Designing a minibinder against a bacterial TonB-dependent receptor plug domain protein

The target is a bacterial protein containing a TonB-dependent receptor plug domain. The site of interest combines exposed hydrophobic side chains on its strands with charged and polar residues in the surrounding loops and helices.

Target sequence: MITAEEIQSIQAATAFDAVQRLRPEFLRRGRVNVRDDTQALPVVYVDDVRYGGVDELKGIRASQVISIRYLNGADATTRYGTGHTGGALLVTTSASSTQGVESGPIRD

Starting binder, a helical minibinder of 88 residues: DRELRRLVRELARVMRPNGSANTTRSLARIIFRAKRGDSEQKRFVLRLLRRALDRFLAEAPDGSSGDKRRVKRRLRRLYRRIERELLQ

This is the structural model for those sequences.
Amino acid sequence: MITAEEIQSIQAATAFDAVQRLRPEFLRRGRVNVRDDTQALPVVYVDDVRYGGVDELKGIRASQVISIRYLNGADATTRYGTGHTGGALLVTTSASSTQGVESGPIRD
Amino acid sequence: DRELRRLVRELARVMRPNGSANTTRSLARIIFRAKRGDSEQKRFVLRLLRRALDRFLAEAPDGSSGDKRRVKRRLRRLYRRIERELLQ
């Protein structure tokens, strides 16, 4: 999981930049075909709304992002159905964050 | 905000037969929060809404072109009204 604190620490411009610099493995193909940019890659969800493929992360300003979580293909299929063999990237933005205490992510 | 709430509720009704309850609930929350956001946040939320509507229409059963076309037209009108409420 990528946190807002990590994204700020590197001064990423977009969610794509943040994933590429902090967790480049989230952008790697799931071993289907390296020349193909299709279903071996995760499907991007923003605030639980399907957004598109990984290239669409370039349209998400990093300053809006609270967290980016990866779901593997099995978990993504359980949550979202078929067509998620490459998993999913769950982007949570400030627009959907729960009201409450200012508790940031806790890391060990 | 009364008008926006009515529009979002109508949107949820139109999408309910084939839409995910989680997606509809998330859209409602995001739209209401975008009302207080800057224009960048408003445009981002409108883009999320447009993608959700396009996917809903693509996944709808292909019964006849008349019914699907009527739903599409109704959703586009709702989209434009929501857009106006957010961007004014």

All structures and binding outcomes described here are computed, and none comes from a measurement.

The binder initially meets the target with two helices. From its second helix, Leu27 and Ile30 rest against target Val49 and Asp47, while Ser26 and Arg33 hydrogen-bond to the target's backbone. From its third, Phe44 and Leu48 cover target Val46, Tyr51 and Ile60, and Glu40 and Arg51 form salt bridges with target Arg61 and Glu56, respectively. Each design edits the best binder so far, called the parent sequence, and is compared with it.

1. Arg29Glu with Ala52Glu gives a poorer predicted binder. In the parent sequence, Arg29 only grazes target Ala95 and Ser96, and Ala52 sits just within reach of target Val49. The edited binder has no reliable pose. Added negative charge may be unwelcome near a surface bearing target Asp47 and Asp48, but either edit could be responsible.

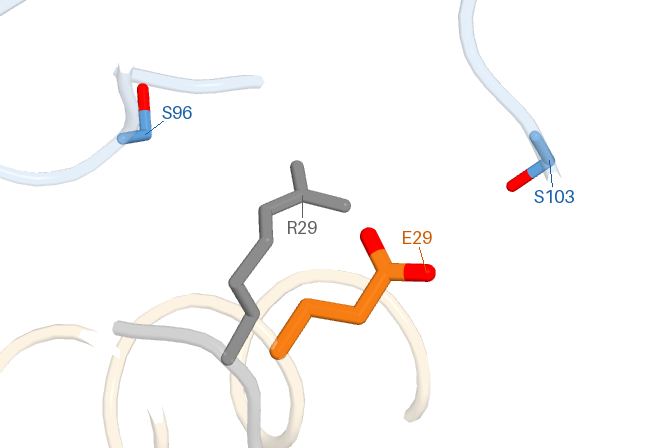
Arg29Glu beside target Ser96 and Ser103, with the old side chain in gray, the new one in orange and target residues in blue. Throughout, dashed lines are the polar contacts of just the one model drawn; the discussion ignores those that don't recur across predictions.

2. Asn22Arg with Ser26Ala is expected to enhance affinity, and this design becomes the parent sequence. Where Asn22 hardly reached target Asp48, Arg22 forms a salt bridge with it, lies against target Arg79 and Tyr80, and hydrogen-bonds to the Arg79 backbone. Binder Ala26 gives up serine's hydrogen bond to the backbone of target Asp47 and settles against Asp48. Elsewhere, binder Arg33 gains contact with target Ser96, though it and binder Arg47 each lose a bond to the target's backbone. The gains apparently outweigh both these losses and the closeness of two positive charges.

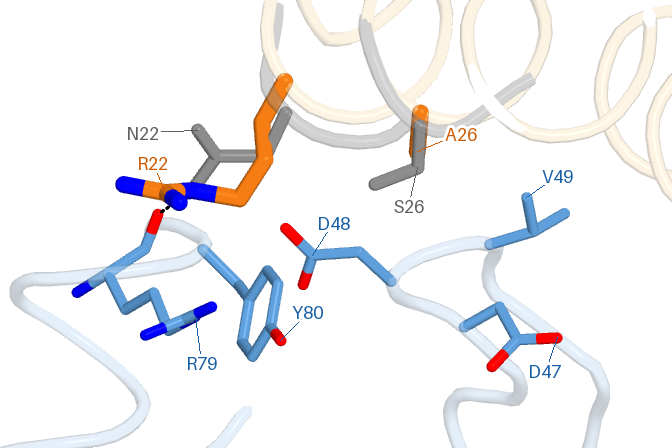
Asn22Arg and Ser26Ala with target Asp47, Asp48, Arg79 and Tyr80, the old binder overlaid on the new pose.

3. Arg22Glu and Arg51Thr together are predicted to be harmful. They remove the arginines that pair with target Asp48 and Glu56, and no dependable pose emerges. Glutamate at binder position 22 would plausibly repel target Asp48, while threonine may be too short to cover target Tyr51.

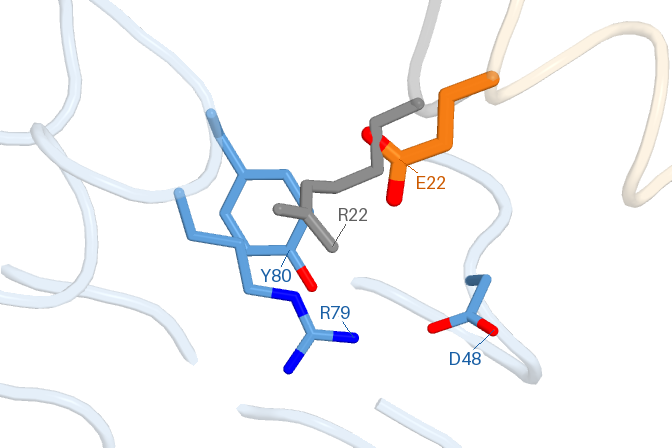
Arg22Glu with target Asp48, Arg79 and Tyr80.

4. Arg22Asn with Ile30Leu is predicted to bind about as well as the parent sequence, which stays in place. The restored asparagine loses the salt bridge and only brushes target Arg79. Binder Leu30 keeps isoleucine's contact with target Asp47 and adds Ala95 and Ser96. One edit may offset the other, or Arg22 may matter less than its contacts suggest.

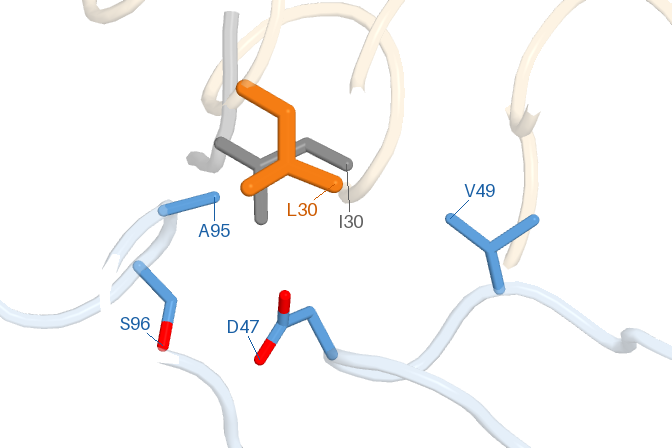
Ile30Leu with target Asp47, Val49, Ala95 and Ser96.

5. Gly37Thr with Leu48Trp is expected to reduce affinity sharply. Binder Gly37 lies in a loop with no lasting target contact, whereas Leu48 fits against target Val46 and Tyr51. Tryptophan's double ring may be too large for that space, although the complex cannot be modelled with confidence and the loop edit could contribute.

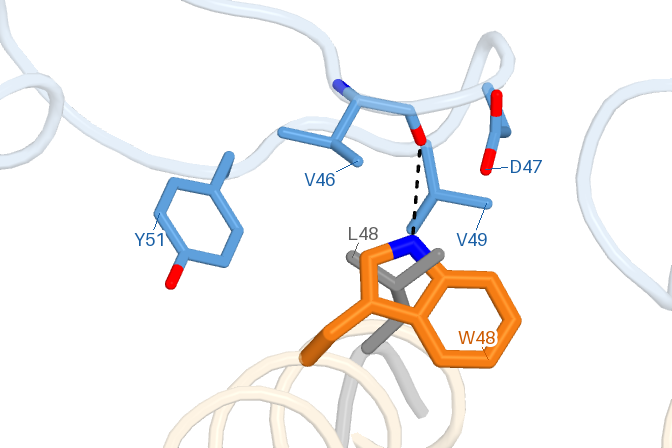
Leu48Trp with target Val46, Asp47, Val49 and Tyr51.

6. With Ala26Gly and Asp38Ser, the design is predicted to bind worse. Glycine removes the methyl group that touches target Asp48 and tends to loosen helices, either of which could matter. Binder Asp38 is a loop residue with no consistent partner on the target. No trustworthy pose is available to help tell the effects apart.

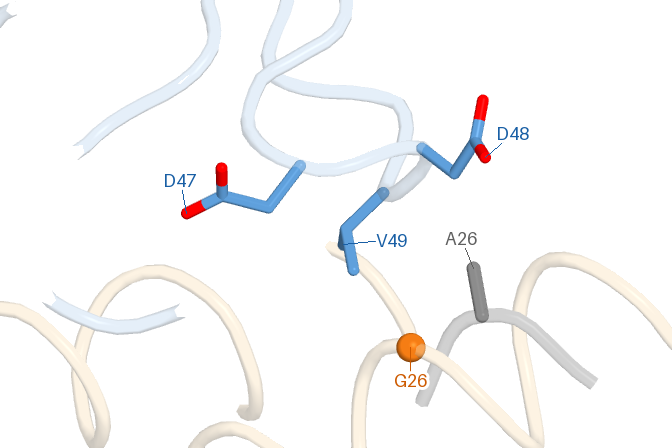
Ala26Gly with target Asp47, Asp48 and Val49.

7. Leu48Gln plus Arg51Ala makes a much poorer predicted binder. Both original side chains lean on target Tyr51, with the leucine also reaching Val46 and the arginine pairing with Glu56. The new arrangement is uncertain, but a polar amide and a small methyl group probably cover this hydrophobic patch poorly.

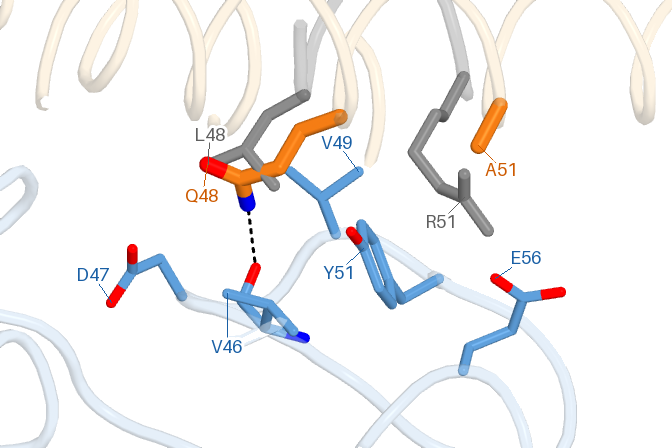
Leu48Gln and Arg51Ala with target Val46, Val49, Tyr51 and Glu56.

8. Gln41Lys and Arg51Lys are predicted to be harmless, though without a gain they are not kept. Binder Lys51 does arginine's job, laying its chain against target Tyr51 and pairing its charge with Glu56. Binder position 41 stays at the fringe near target Ser94, and binder Arg33 loses its contact with target Ser96.

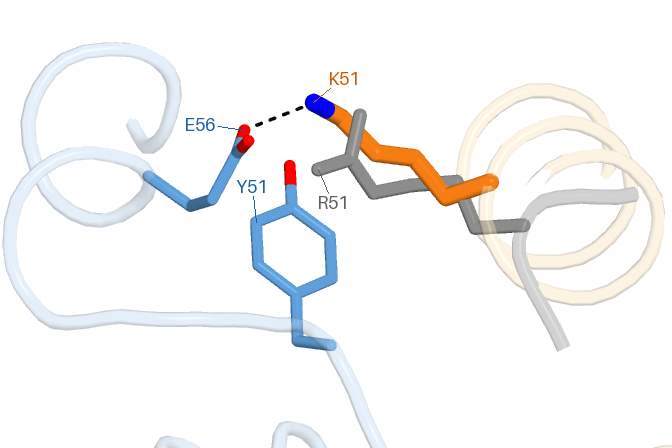
Arg51Lys with target Tyr51 and Glu56.

9. Glu40Asp with Ala52Leu is expected to reduce affinity. Binder Glu40, despite its salt bridge in the starting complex, has no stable target contact in this parent sequence, and Ala52 only skims target Val49. Leucine might crowd the interface, but with no reliable new pose, the contacts do not explain the loss.

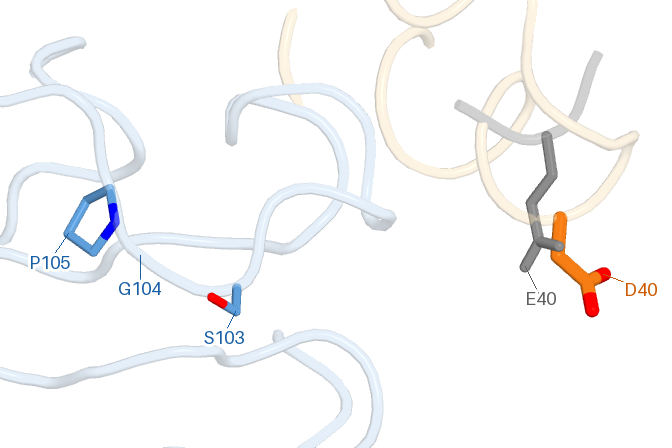
Glu40Asp with target Ser103, Gly104 and Pro105.

10. The design carrying Arg22Lys and Arg51Glu is predicted to bind worse. Lysine retains a positive charge for target Asp48, though it offers fewer hydrogen bonds than arginine. Glutamate reverses the charge facing target Glu56, so repulsion is a reasonable suspect, but the binder's placement is too uncertain to confirm it.

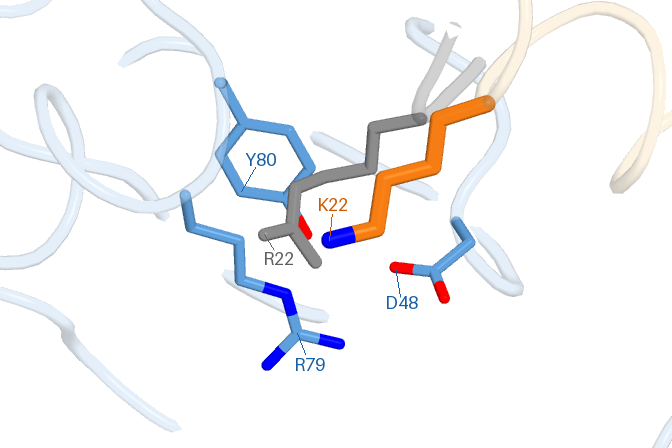
Arg22Lys with target Asp48, Arg79 and Tyr80.

11. Ala26Tyr with Arg51Tyr is predicted to be harmful. One large ring replaces the methyl group beside target Asp48, and another replaces the salt-bridge partner of target Glu56. No convincing pose results, perhaps because rigid tyrosine rings fit badly at one or both positions.

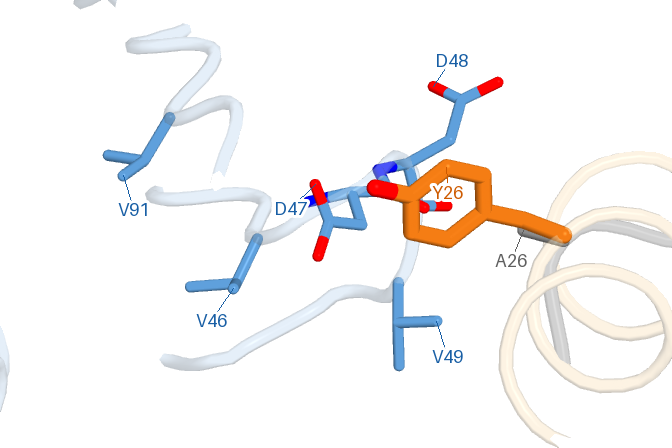
Ala26Tyr overlaid on the earlier design's pose, with target Val46, Asp47, Asp48, Val49 and Val91.

12. Arg22Phe and Ala52Trp yield a poorer predicted binder. Phenylalanine cannot reproduce arginine's polar bonds to target Asp48 and Arg79, and tryptophan needs far more room than alanine near target Val49. Both explanations are tentative, since the binder cannot be placed reliably.

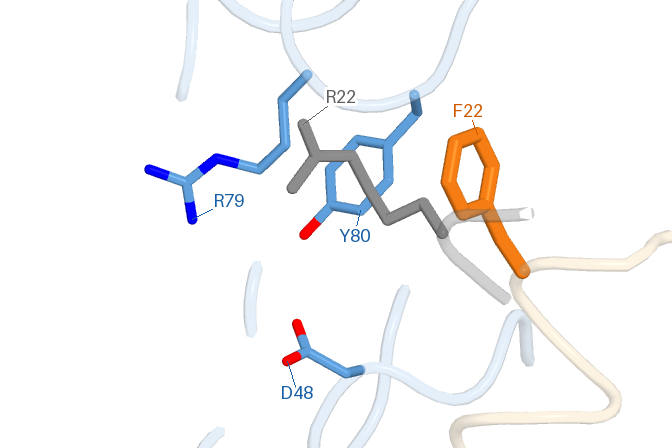
Arg22Phe with target Asp48, Arg79 and Tyr80.

13. Phe44Tyr with Ala52Lys is predicted to bind far worse. In the parent sequence, Phe44 nestles among target Val46, Gln64 and Thr93, where an added hydroxyl might clash or be buried without a partner. Lysine meanwhile brings length and charge close to target Val49. The pose is unresolved, and neither edit can be blamed alone.

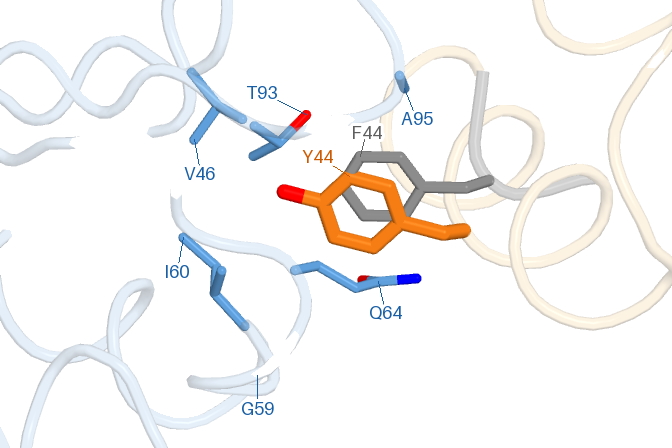
Phe44Tyr with target Val46, Ile60, Gln64, Thr93 and Ala95.

14. Arg36Tyr with Gln41Ile is expected to leave affinity about the same, and the parent sequence is retained. Binder position 36 loses a faint contact with target Thr98. Binder Ile41 rests on target Ala95, where glutamine only grazed Ser94 and Ala95. These look like small trades at the edge of the site.

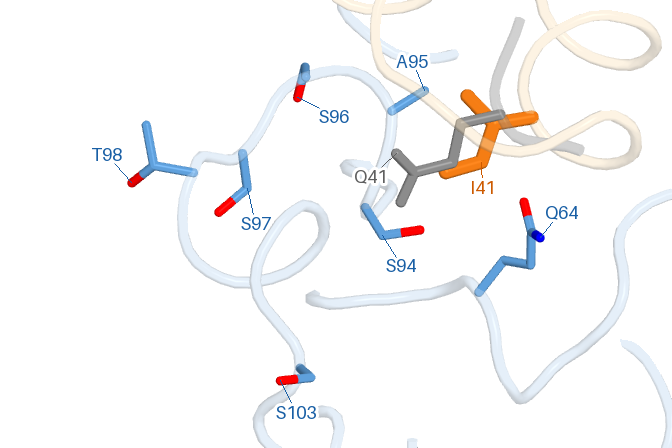
Gln41Ile with target Gln64 and the stretch from Ser94 to Thr98.

15. Ala26Ile and Arg51Leu are predicted to be harmless but no improvement, so neither is carried forward. The pose shifts, with binder Ile26 touching target Asp47 as well as Asp48. Binder Leu51 still covers target Tyr51 but cannot pair with Glu56, and binder Arg22 loses its salt bridge too. In exchange, binder Thr23 and Arg33 hydrogen-bond to target Asp48 and the Ser94 backbone, respectively, and binder Ile30 reaches target Ala95. The salt bridges thus appear replaceable when other contacts compensate.

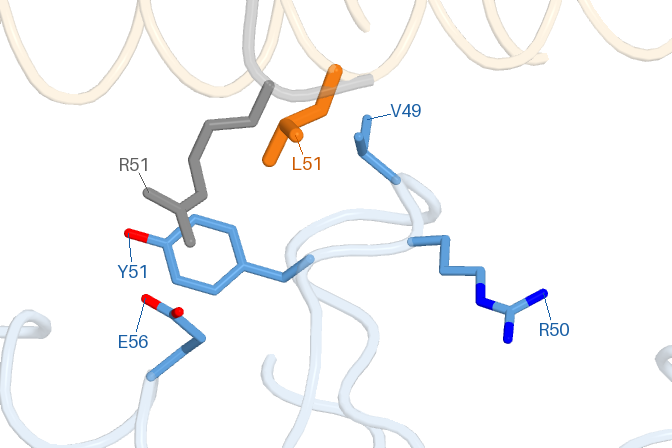
Arg51Leu with target Val49, Arg50, Tyr51 and Glu56.

16. Leu48Ile with Arg51His is a better predicted binder and becomes the parent sequence. Binder Ile48 keeps leucine's contacts with target Val46 and Tyr51 and adds Val49. Binder His51 replaces the salt bridge with hydrogen bonds and close packing to both target Tyr51 and Glu56. Binder Thr23 now meets target Val49 and bonds to the Arg50 backbone, while binder Ile30 gains target Ala95. Together, the edits seem to give a closer fit along the strand.

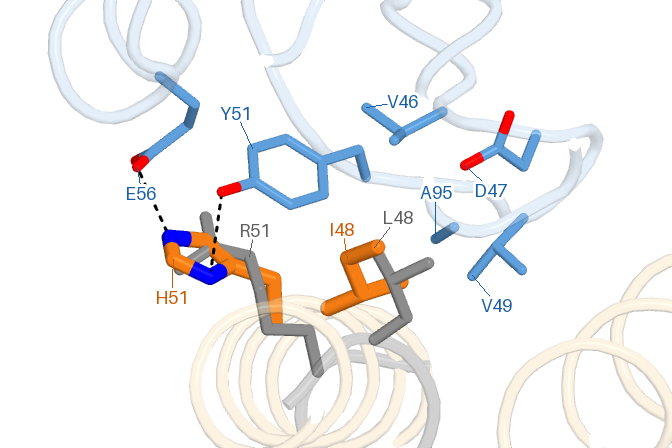
Leu48Ile and Arg51His with target Val46, Val49, Tyr51 and Glu56.

17. Gly37Gln with Arg47Asp is expected to enhance affinity greatly, and both edits are kept. Where glycine made no lasting contact, binder Gln37 hydrogen-bonds to the backbone of target Ser94. Binder Arg47 only brushed target Tyr51 and Gly59, whereas the aspartate hydrogen-bonds to Tyr51, a natural pairing for a carboxylate and a tyrosine. Binder Gln41 also gains a bond to target Gln64. Giving underused positions polar partners probably explains the gain, though each edit's share is unknown.

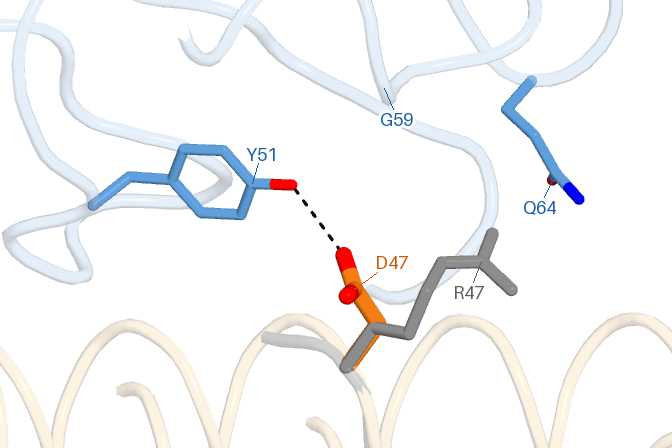
Binder edit Arg47Asp with target Tyr51, Gly59 and Gln64.

Design 17 is the best overall, a far better predicted binder than the start, with a confidently modelled interface. It carries Asn22Arg, Ser26Ala, Gly37Gln, Arg47Asp, Leu48Ile and Arg51His.

Final sequence: DRELRRLVRELARVMRPNGSARTTRALARIIFRAKRQDSEQKRFVLDILRHALDRFLAEAPDGSSGDKRRVKRRLRRLYRRIERELLQ

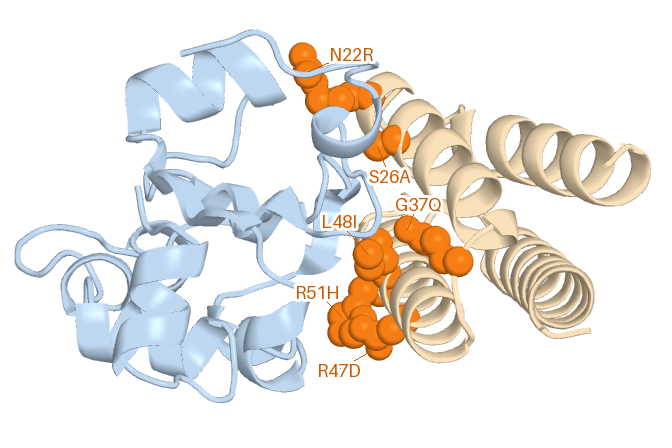
The whole final complex, with the target in pale blue, the binder in pale orange and side chains that differ from the start as orange spheres.

Against this target, the predictions favor a closely fitted hydrophobic center. Binder Leu27 and Ile48 cover target Val49, with Ile48 also reaching Val46, and binder Phe44 sits among target Ile60, Gln64, Thr93 and Ala95. Binder position 48 does best with a medium-sized aliphatic side chain. Position 51 should cover target Tyr51: arginine, lysine and leucine all can, and the final histidine does so while hydrogen-bonding to target Glu56.

Around that center, they favor polar side chains with specific partners. Binder Gln37 and Asp47, introduced together, bond to target Ser94 and Tyr51, and binder Gln41 to target Gln64 and Ser94. Binder Thr23, Arg29 and Arg33 hold the target's backbone. Binder Arg22, Glu40 and Glu59 pair with target Asp48, Arg61 and Arg50, respectively, and alanine at binder position 26 fits against target Asp48.

The predictions disfavor designs with tryptophan or glutamine at binder position 48, tyrosine at 44, glycine or tyrosine at 26, glutamate at 22 or 51, a very short side chain at 51, or a large replacement for Ala52. Each of these came with a second edit, so they are best treated as cautions and not as firm rules.